Mutational analysis of a minibinder against an Acidobacteriota acetyltransferase

The target is an acetyltransferase of the isoleucine patch superfamily from Acidobacteriota, possibly a single domain of the full protein. The site is a largely helical surface mixing charged and nonpolar side chains. All structures and binding effects described here are inferred by computation, not measured.

Target sequence: MTTAVQEPHQDTQSTIEIPRPMPEAEAIYRRWVAHLHAEFSRNTTCVRRSEIVRDELHMLLLGRPHGGRMNAALISELPMSVLAESIDPRNVTLPAEMEEDLDRDRFNPIKPLIWFWRGFDRTVLGQNLWLGLRFRSMLGHHIFAGLGTGVRFYRDVVFERGYTLTFADNTIIRPGTRINDREPLNLSGTVS

Starting binder sequence: MTYDRNLDRLVFFLSPESRAAFLAAVREILDPARGDESIEANVRVSEQITAALRELLRRDAAR

In silico complex, binder last:
């Protein structure tokens, strides 16, 4: 217990309105996040979600759309084939998959979204505070067992299963937080 | 398909008059959504912006 418990400015960072991007950029960000939300709402299988994530990560990491079979000129500008294959969640093995007690029926549909979250945070977009908070909240809506209103996920948050997590309204997960979510866990307040 | 990533790039092909109209429409759409950070509000705003852009592109193409 600290004597500074009643200092309101210790919590003002979590209540401060996030500065908005220019309206033109905000429009683009909102359309993108809304599109992904709609896609993950109507496509709930591992296969369909993996195709969506593959195409988006290809765009984010390689700077060009995934066109299926690539021509020779386009291939000469791409990174190694190892990277190109690894952007497809179906070609990825996540650490949770090594655990015998993983609920695969709950995990498989969200695995592509967990990979997307990790890939997003490795781009400069993951450091874009306004966009990042909305992107991660949108993914969390489809990943977690429960997600309250006003929950904020800052960059570099790590979890392994996702389907075990419930977040209360206004929960804040600070940058770099590592969540041990092997068992069901309810989170609230400010977590670090 | 309501989302087309290329639509954002097509702003560059709007006439100067239509681009100004688009930006004004965007500002009017975003202003009432201020402070509403819900996914539902975001979906609604996105549909309005997309509709505005598509209408202005169609208007310019008809010239």
């Amino acid at each position: 217990m600290t004597t500074a418990v009643q200092e309101p400015h210790q919590d003002t960072q979590s209540t401060i309105e996030i500065p908005r991007p220019m309206p033109e950029a905000e429009a683009i960000y909102r359309r993108w996040v809304a599109h992904l939300h709609a896609e993950f709402s109507r496509n709930t299988t591992c296969v369909r979600r993996s195709e969506i994530v593959r195409d988006e990560l290809h765009m984010l990491l390689l700077g060009r759309p995934h066109g299926g079979r690539m021509n020779a000129a386009l291939i000469s500008e791409l990174p190694m084939s190892v990277l190109a294959e690894s952007i497809d969640p179906r070609n990825v093995t996540l650490p949770a998959e090594m655990e015998e007690d993983l609920d695969r029926d709950r995990f498989n549909p969200i695995k592509p979204l967990i990979w997307f979250w990790r890939g997003f945070d490795r781009t400069v977009l993951g450091q874009n505070l306004w966009l990042g908070l909305r992107f991660r909240s949108m993914l969390g809506h489809h990943i977690f067992a429960g997600l309250g209103t006003g929950v904020r996920f800052y960059r570099d948050v790590v979890f392994e299963r996702g389907y075990t997590l419930t977040f209360a309204d206004n929960t804040i997960i600070r940058p770099g937080t590592r969540i041990n979510d092997r068992e069901p866990l309810n989170l609230s307040g400010t977590v670090s | 398909m309501t989302y087309d990533r290329n639509l954002d790039r097509l702003v560059f092909f709007l006439s100067p008059e239509s681009r100004a109209a688009f930006l004004a429409a965007v500002r009017e759409i975003l202003d009432p959504a201020r402070g509403d950070e819900s996914i539902e509000a975001n979906v609604r705003v996105s549909e309005q912006i997309t509709a505005a852009l598509r209408e202005l592109l169609r208007r310019d193409a008809a010239r």

The 63-residue binder initially lies along the target helix bearing Pro23, Glu24, Arg30 and Arg31, and also reaches target loop residues Glu17 and Arg20. Mutations always refer to the binder. Each variant is built on and compared with the baseline, the best design at that point.

1. Introducing Arg5Tyr and Asp8Gln is predicted to lower affinity. In the baseline, binder loop residue Arg5 pairs with target Glu56, and Asp8 in helix 1 pairs with target Arg31. The variant cannot be placed reliably, but neutral replacements cannot form either salt bridge, which may explain the decline.

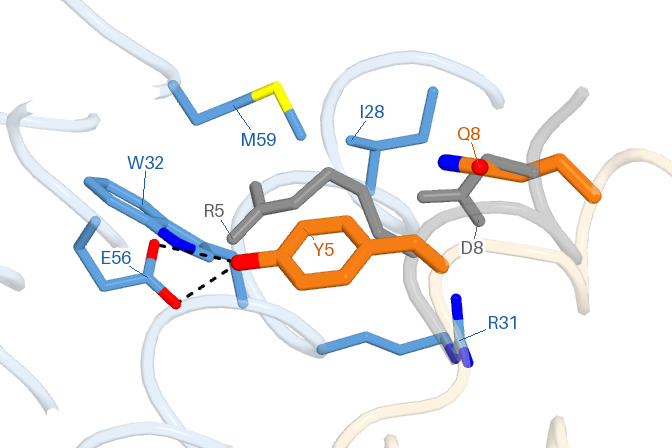
Arg5Tyr and Asp8Gln with target Ile28, Arg31, Trp32, Glu56 and Met59; in close-ups, old side chains are gray, new ones orange and target residues blue. Each close-up shows one of several predicted models, with close polar atoms joined by dashes; the text follows the consensus of the predictions, so the two can differ.

2. Tyr3His, Glu37Asp and Ile39Val together probably make a worse binder. Binder Tyr3 normally rests against target Arg31, Trp32 and His35, and Ile39 against target His37 and His141, while binder Glu37 only grazes target Arg134. The new pose is uncertain, though smaller side chains plausibly cover these surfaces less well.

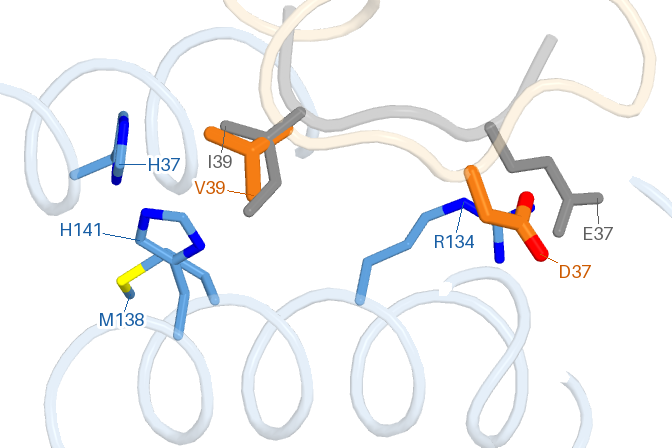
Ile39Val and Glu37Asp with target His37, Arg134, Met138 and His141.

3. With Tyr3Thr, Val26Gly and Arg34Gln, predicted binding is weaker than the baseline's. No dependable pose emerges. The mutations remove the ring at binder position 3, the helix 2 side chain that meets target Pro23, and the loop charge that pairs with target Glu17. Any of these could be responsible.

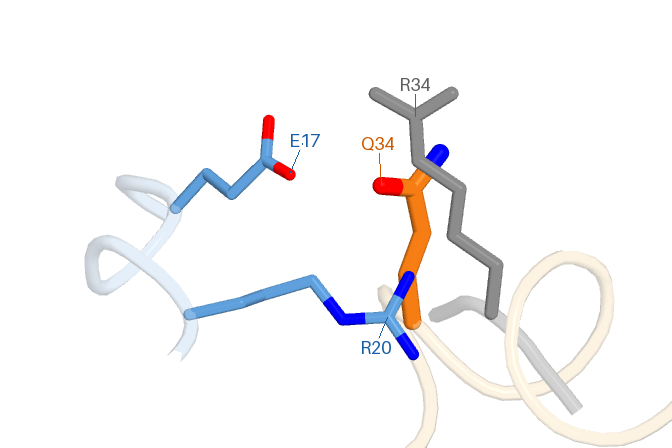
Arg34Gln with target Glu17 and Arg20.

4. Should Asp8Asn, Leu30Glu, Glu37Lys and Ile39Trp be made, recognition of the target is expected to deteriorate sharply. The variant's placement is unresolved. Binder Leu30 lies against target Pro23 and Glu26, where a glutamate could meet charge repulsion. Binder Asn8 also gives up the charge facing target Arg31, and Trp39 may be too bulky.

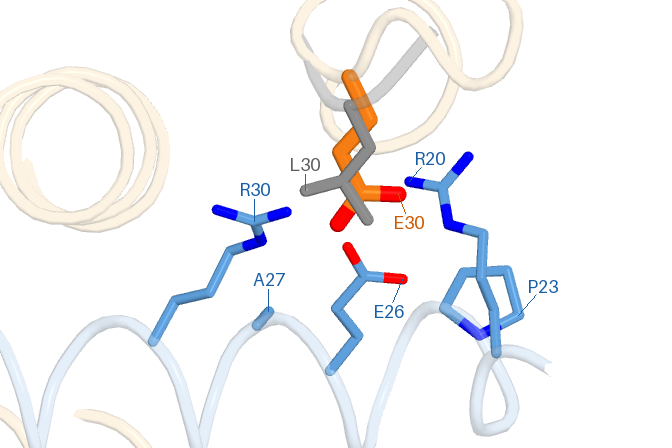
Leu30Glu, with the variant laid onto the baseline pose, beside target Arg20, Pro23, Glu26, Ala27 and Arg30.

5. The Tyr3Trp, Asp8Val, Leu23Ile and Arg34Lys variant appears, when modelled with the target, to be a much weaker binder. Its contacts cannot be assigned. Three changes preserve chemical class but reshape binder side chains that meet target Trp32, Glu24 and Glu17, among others. Asp8Val again removes the partner of target Arg31.

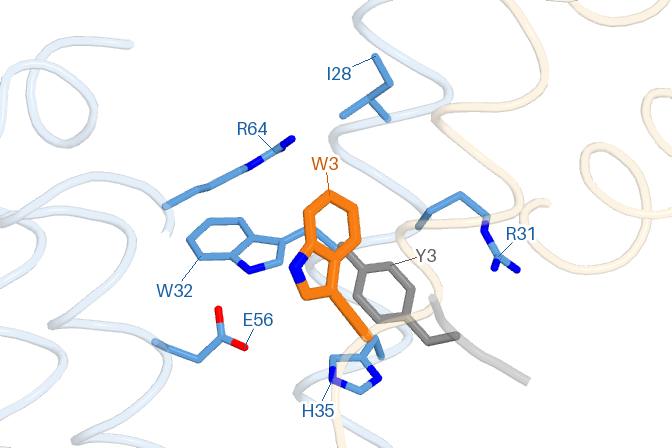
Tyr3Trp with target Ile28, Arg31, Trp32, His35, Glu56 and Arg64.

6. For Asp8Phe, Arg34His and Thr50Lys, we expect binding to be far weaker than the baseline's. The model settles on no clear pose. Binder Asp8 and Thr50 both make polar bonds to target Arg31, so substituting a nonpolar ring and a positive charge probably suits it poorly. Binder His34 is also unlikely to maintain the salt bridge to target Glu17.

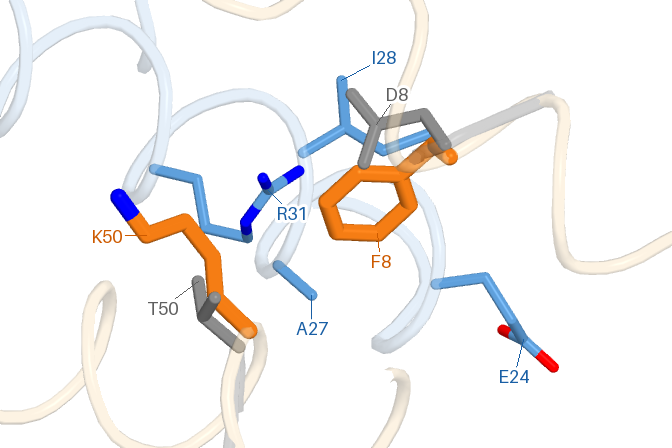
Asp8Phe and Thr50Lys, with the variant laid onto the baseline pose, beside target Glu24, Ala27, Ile28 and Arg31.

7. Introducing Arg27Tyr and Asp36Glu leaves predicted affinity about the same. In helix 2, binder Tyr27 keeps the contact with target Pro23 but loses the salt bridge to target Glu24. Binder position 36 gives up a marginal contact with target Arg30, and binder Arg34 no longer sits close to the like charge of target Arg20. The lost bridge may be dispensable or offset by that relief. The baseline is retained.

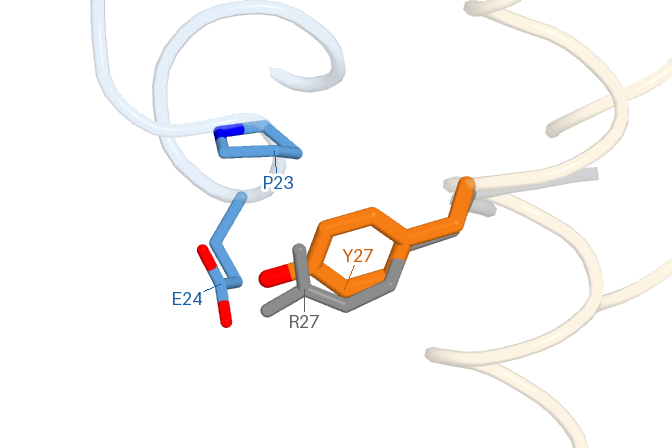
Arg27Tyr with target Pro23 and Glu24.

8. Arg27Val, Leu30Asn and Ile49Gly probably yield a worse binder. Binder Val27 still touches target Pro23, without bridging to Glu24. Binder Asn30 gains a backbone hydrogen bond with target Arg20 but leaves Pro23, and Gly49 in helix 3 abandons target Ala27 and Arg31. The lost nonpolar packing likely outweighs new contacts elsewhere, such as binder Ile39 with target Met138.

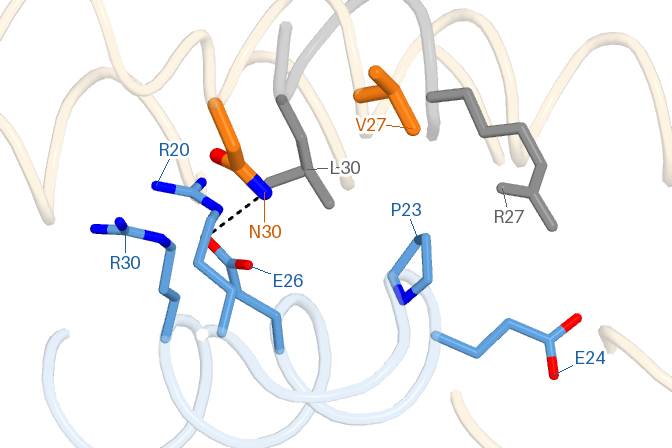
Leu30Asn and Arg27Val with target Arg20, Pro23, Glu24, Glu26 and Arg30.

9. With Asp4Lys, Leu23Met, Leu30Gln and Ile39Phe, computed binding is far weaker than the baseline's. No trustworthy pose is available to explain this. Possible causes include a polar binder residue 30 against target Pro23, a positive binder residue 4 near target Arg31, and a ring crowding target His37 and His141.

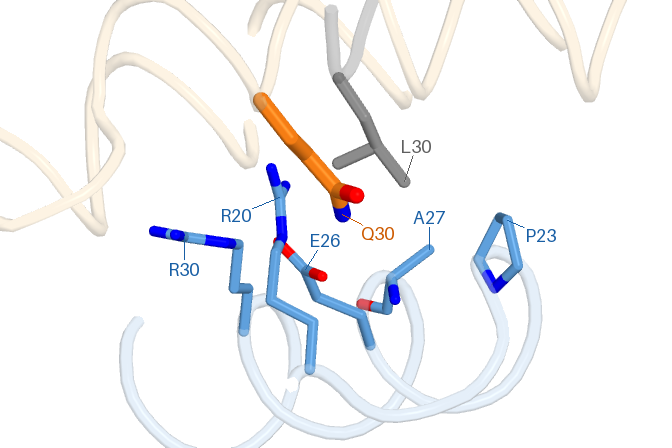
Leu30Gln with target Arg20, Pro23, Glu26, Ala27 and Arg30.

10. Should Leu30Val, Asp31Glu and Asn42Asp be made, recognition is predicted to improve greatly. Binder Val30 keeps target Pro23 and Glu26, adds Ala27, and forms a backbone hydrogen bond with target Arg20. Binder Glu31 makes a salt bridge to target Arg20, whereas the shorter aspartate had no stable contact. In helix 3, binder Asp42 replaces hydrogen bonds to target Arg30 with a salt bridge, and binder Ala33 and Asp36 gain backbone hydrogen bonds with that same arginine. Fuller engagement of both arginines plausibly outweighs lost contacts with target Glu24, Ile28 and Met59, although no mutation is tested alone. This variant becomes the baseline.

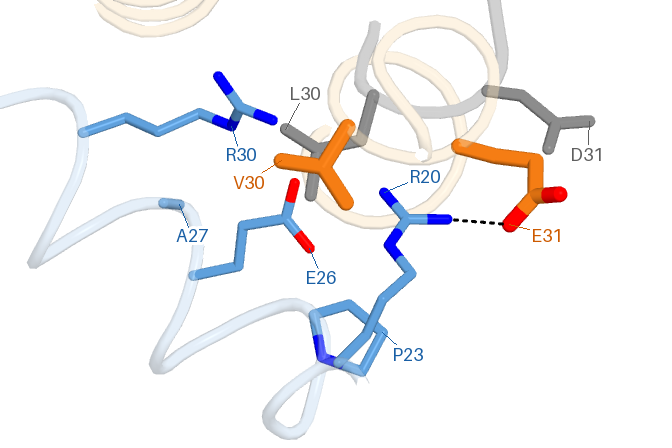
Leu30Val and Asp31Glu with target Arg20, Pro23, Glu26, Ala27 and Arg30.

11. The Phe22Tyr and Ile49Val variant is, as modelled, seemingly a stronger binder. Binder position 22 has no lasting target contact in either form, and Val49 meets target Ala27 and Arg31 as isoleucine did. Binder Asp4 gains a backbone hydrogen bond with target Arg31 as binder Ser46 loses its hydrogen bonding there, and contacts with target Ile28 and Glu24 return. The binder may seat differently, but the contacts offer no clear cause. Both mutations are carried forward.

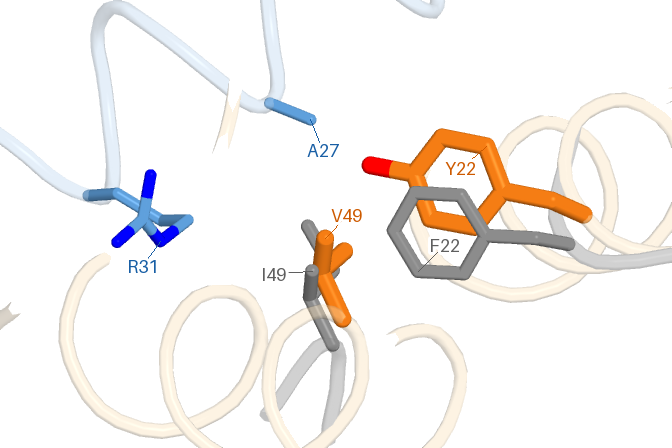
Ile49Val and Phe22Tyr with target Ala27 and Arg31.

12. For Arg5Met, Arg27Asp, Arg34Phe and Ser46Gly, we expect binding to be far weaker than the baseline's. Salt bridges to target Glu56, Glu24 and Glu17 disappear, leaving the first three positions only touching target Met59, Pro23 and Arg20, respectively. Binder Gly46 scarcely reaches target Arg31, which also loses binder Val49 and Thr50. Since variant 7 tolerates losing the Glu24 bridge, the other losses, or an acid placed near Glu24, are likelier causes.

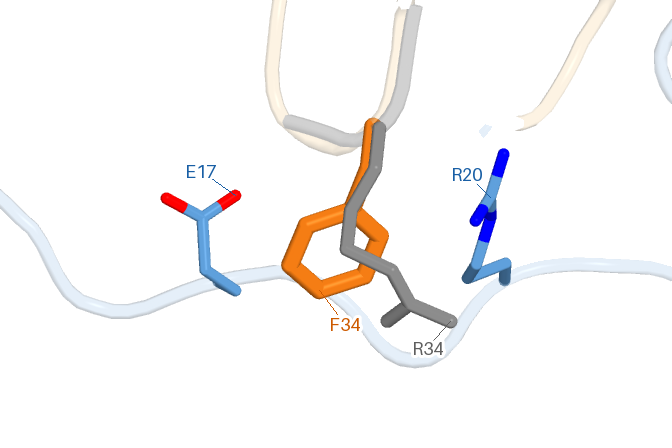
Arg34Phe with target Glu17 and Arg20.

13. Introducing Thr2Val, Leu10Lys, Pro32Ala and Asp42His raises predicted affinity. Binder His42 exchanges the salt bridge to target Arg30 for a hydrogen bond, and its ring extends the packing to target Val33, Ala34 and Arg134. This broader fit may explain the gain, despite binder Val49 losing target Ala27 and binder Thr50 losing its bond to target Arg31. The other mutated positions make no persistent target contact but could influence the fold. All four mutations enter the baseline.

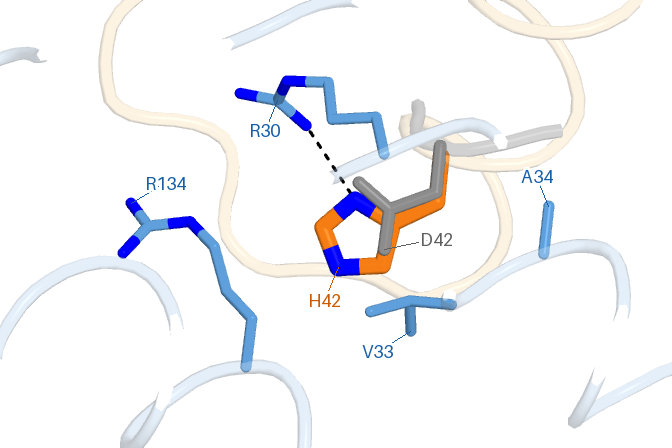
Asp42His with target Arg30, Val33, Ala34 and Arg134.

14. Arg34Lys, Asp36Glu and His42Asn probably make a worse binder. Binder Lys34 touches target Glu17 and Arg20 but forms no salt bridge. Binder Asn42 still hydrogen-bonds to target Arg30 but loses target Val33, Ala34 and Arg134. An added backbone hydrogen bond between binder Glu36 and target Arg134 apparently does not compensate.

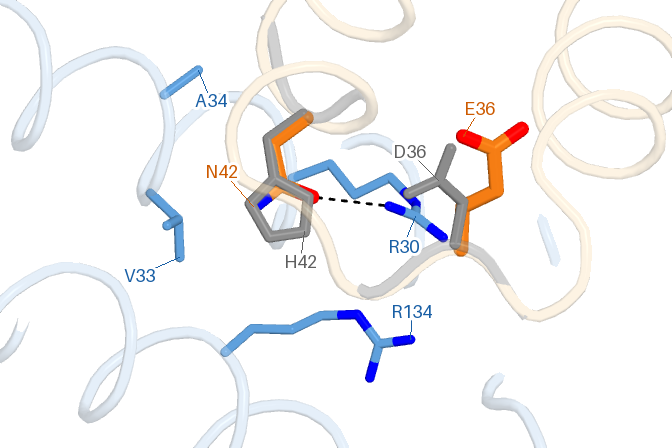
His42Asn and Asp36Glu with target Arg30, Val33, Ala34 and Arg134.

15. With Val26Leu, His42Gln and Ser46Tyr, predicted binding is far weaker than the baseline's. The variant cannot be positioned with confidence. Binder Val26 and Ser46 sit against target Pro23 and Arg31, respectively, where larger side chains may not fit, and glutamine lacks the ring of binder His42.

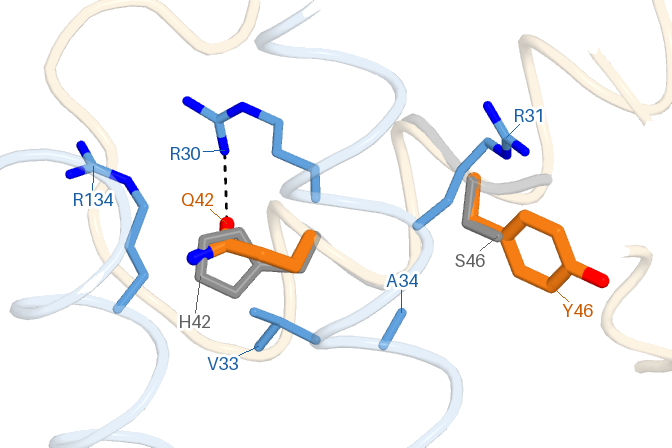
His42Gln and Ser46Tyr with target Arg30, Arg31, Val33, Ala34 and Arg134.

The best design overall is variant 13, which has a confidently modelled interface and is predicted to bind far better than the start. Its net mutations are Thr2Val, Leu10Lys, Phe22Tyr, Leu30Val, Asp31Glu, Pro32Ala, Asn42His and Ile49Val.

Final binder sequence: MVYDRNLDRKVFFLSPESRAAYLAAVREIVEAARGDESIEAHVRVSEQVTAALRELLRRDAAR

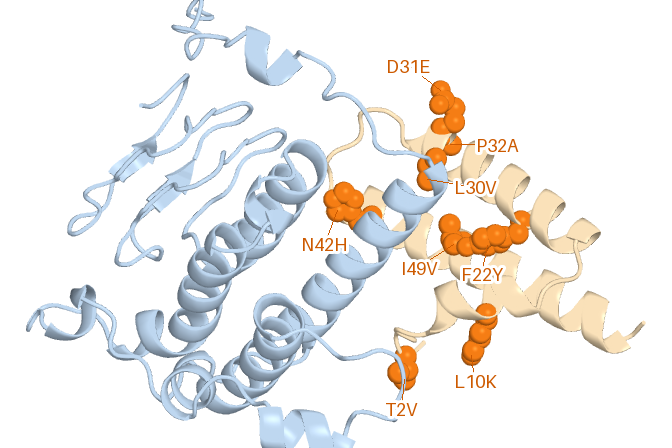
The final complex, with the target pale blue, the binder pale orange and side chains that differ from the start as orange spheres.

The predictions favor a binder that surrounds the target's arginines and pairs with its outlying acids. Target Arg20 is met by binder Glu31, and target Arg30 by His42, whose ring also covers neighboring residues. Target Arg31 is met by an acid at binder position 8, flanked by Tyr3, a small Ser46 and Val49. Arginines at binder positions 5 and 34 pair with target Glu56 and Glu17. Compact nonpolar side chains are favored elsewhere: binder Val26 and Val30 against target Pro23, and Ile39 against target His37, Met138 and His141.

The predictions disfavor replacing binder Tyr3, Asp8 or Arg34, polar residues at position 30, aromatic bulk at 39 or 46, and glycine at 26, 46 or 49. Because every variant combines mutations, these preferences remain inferences about individual positions.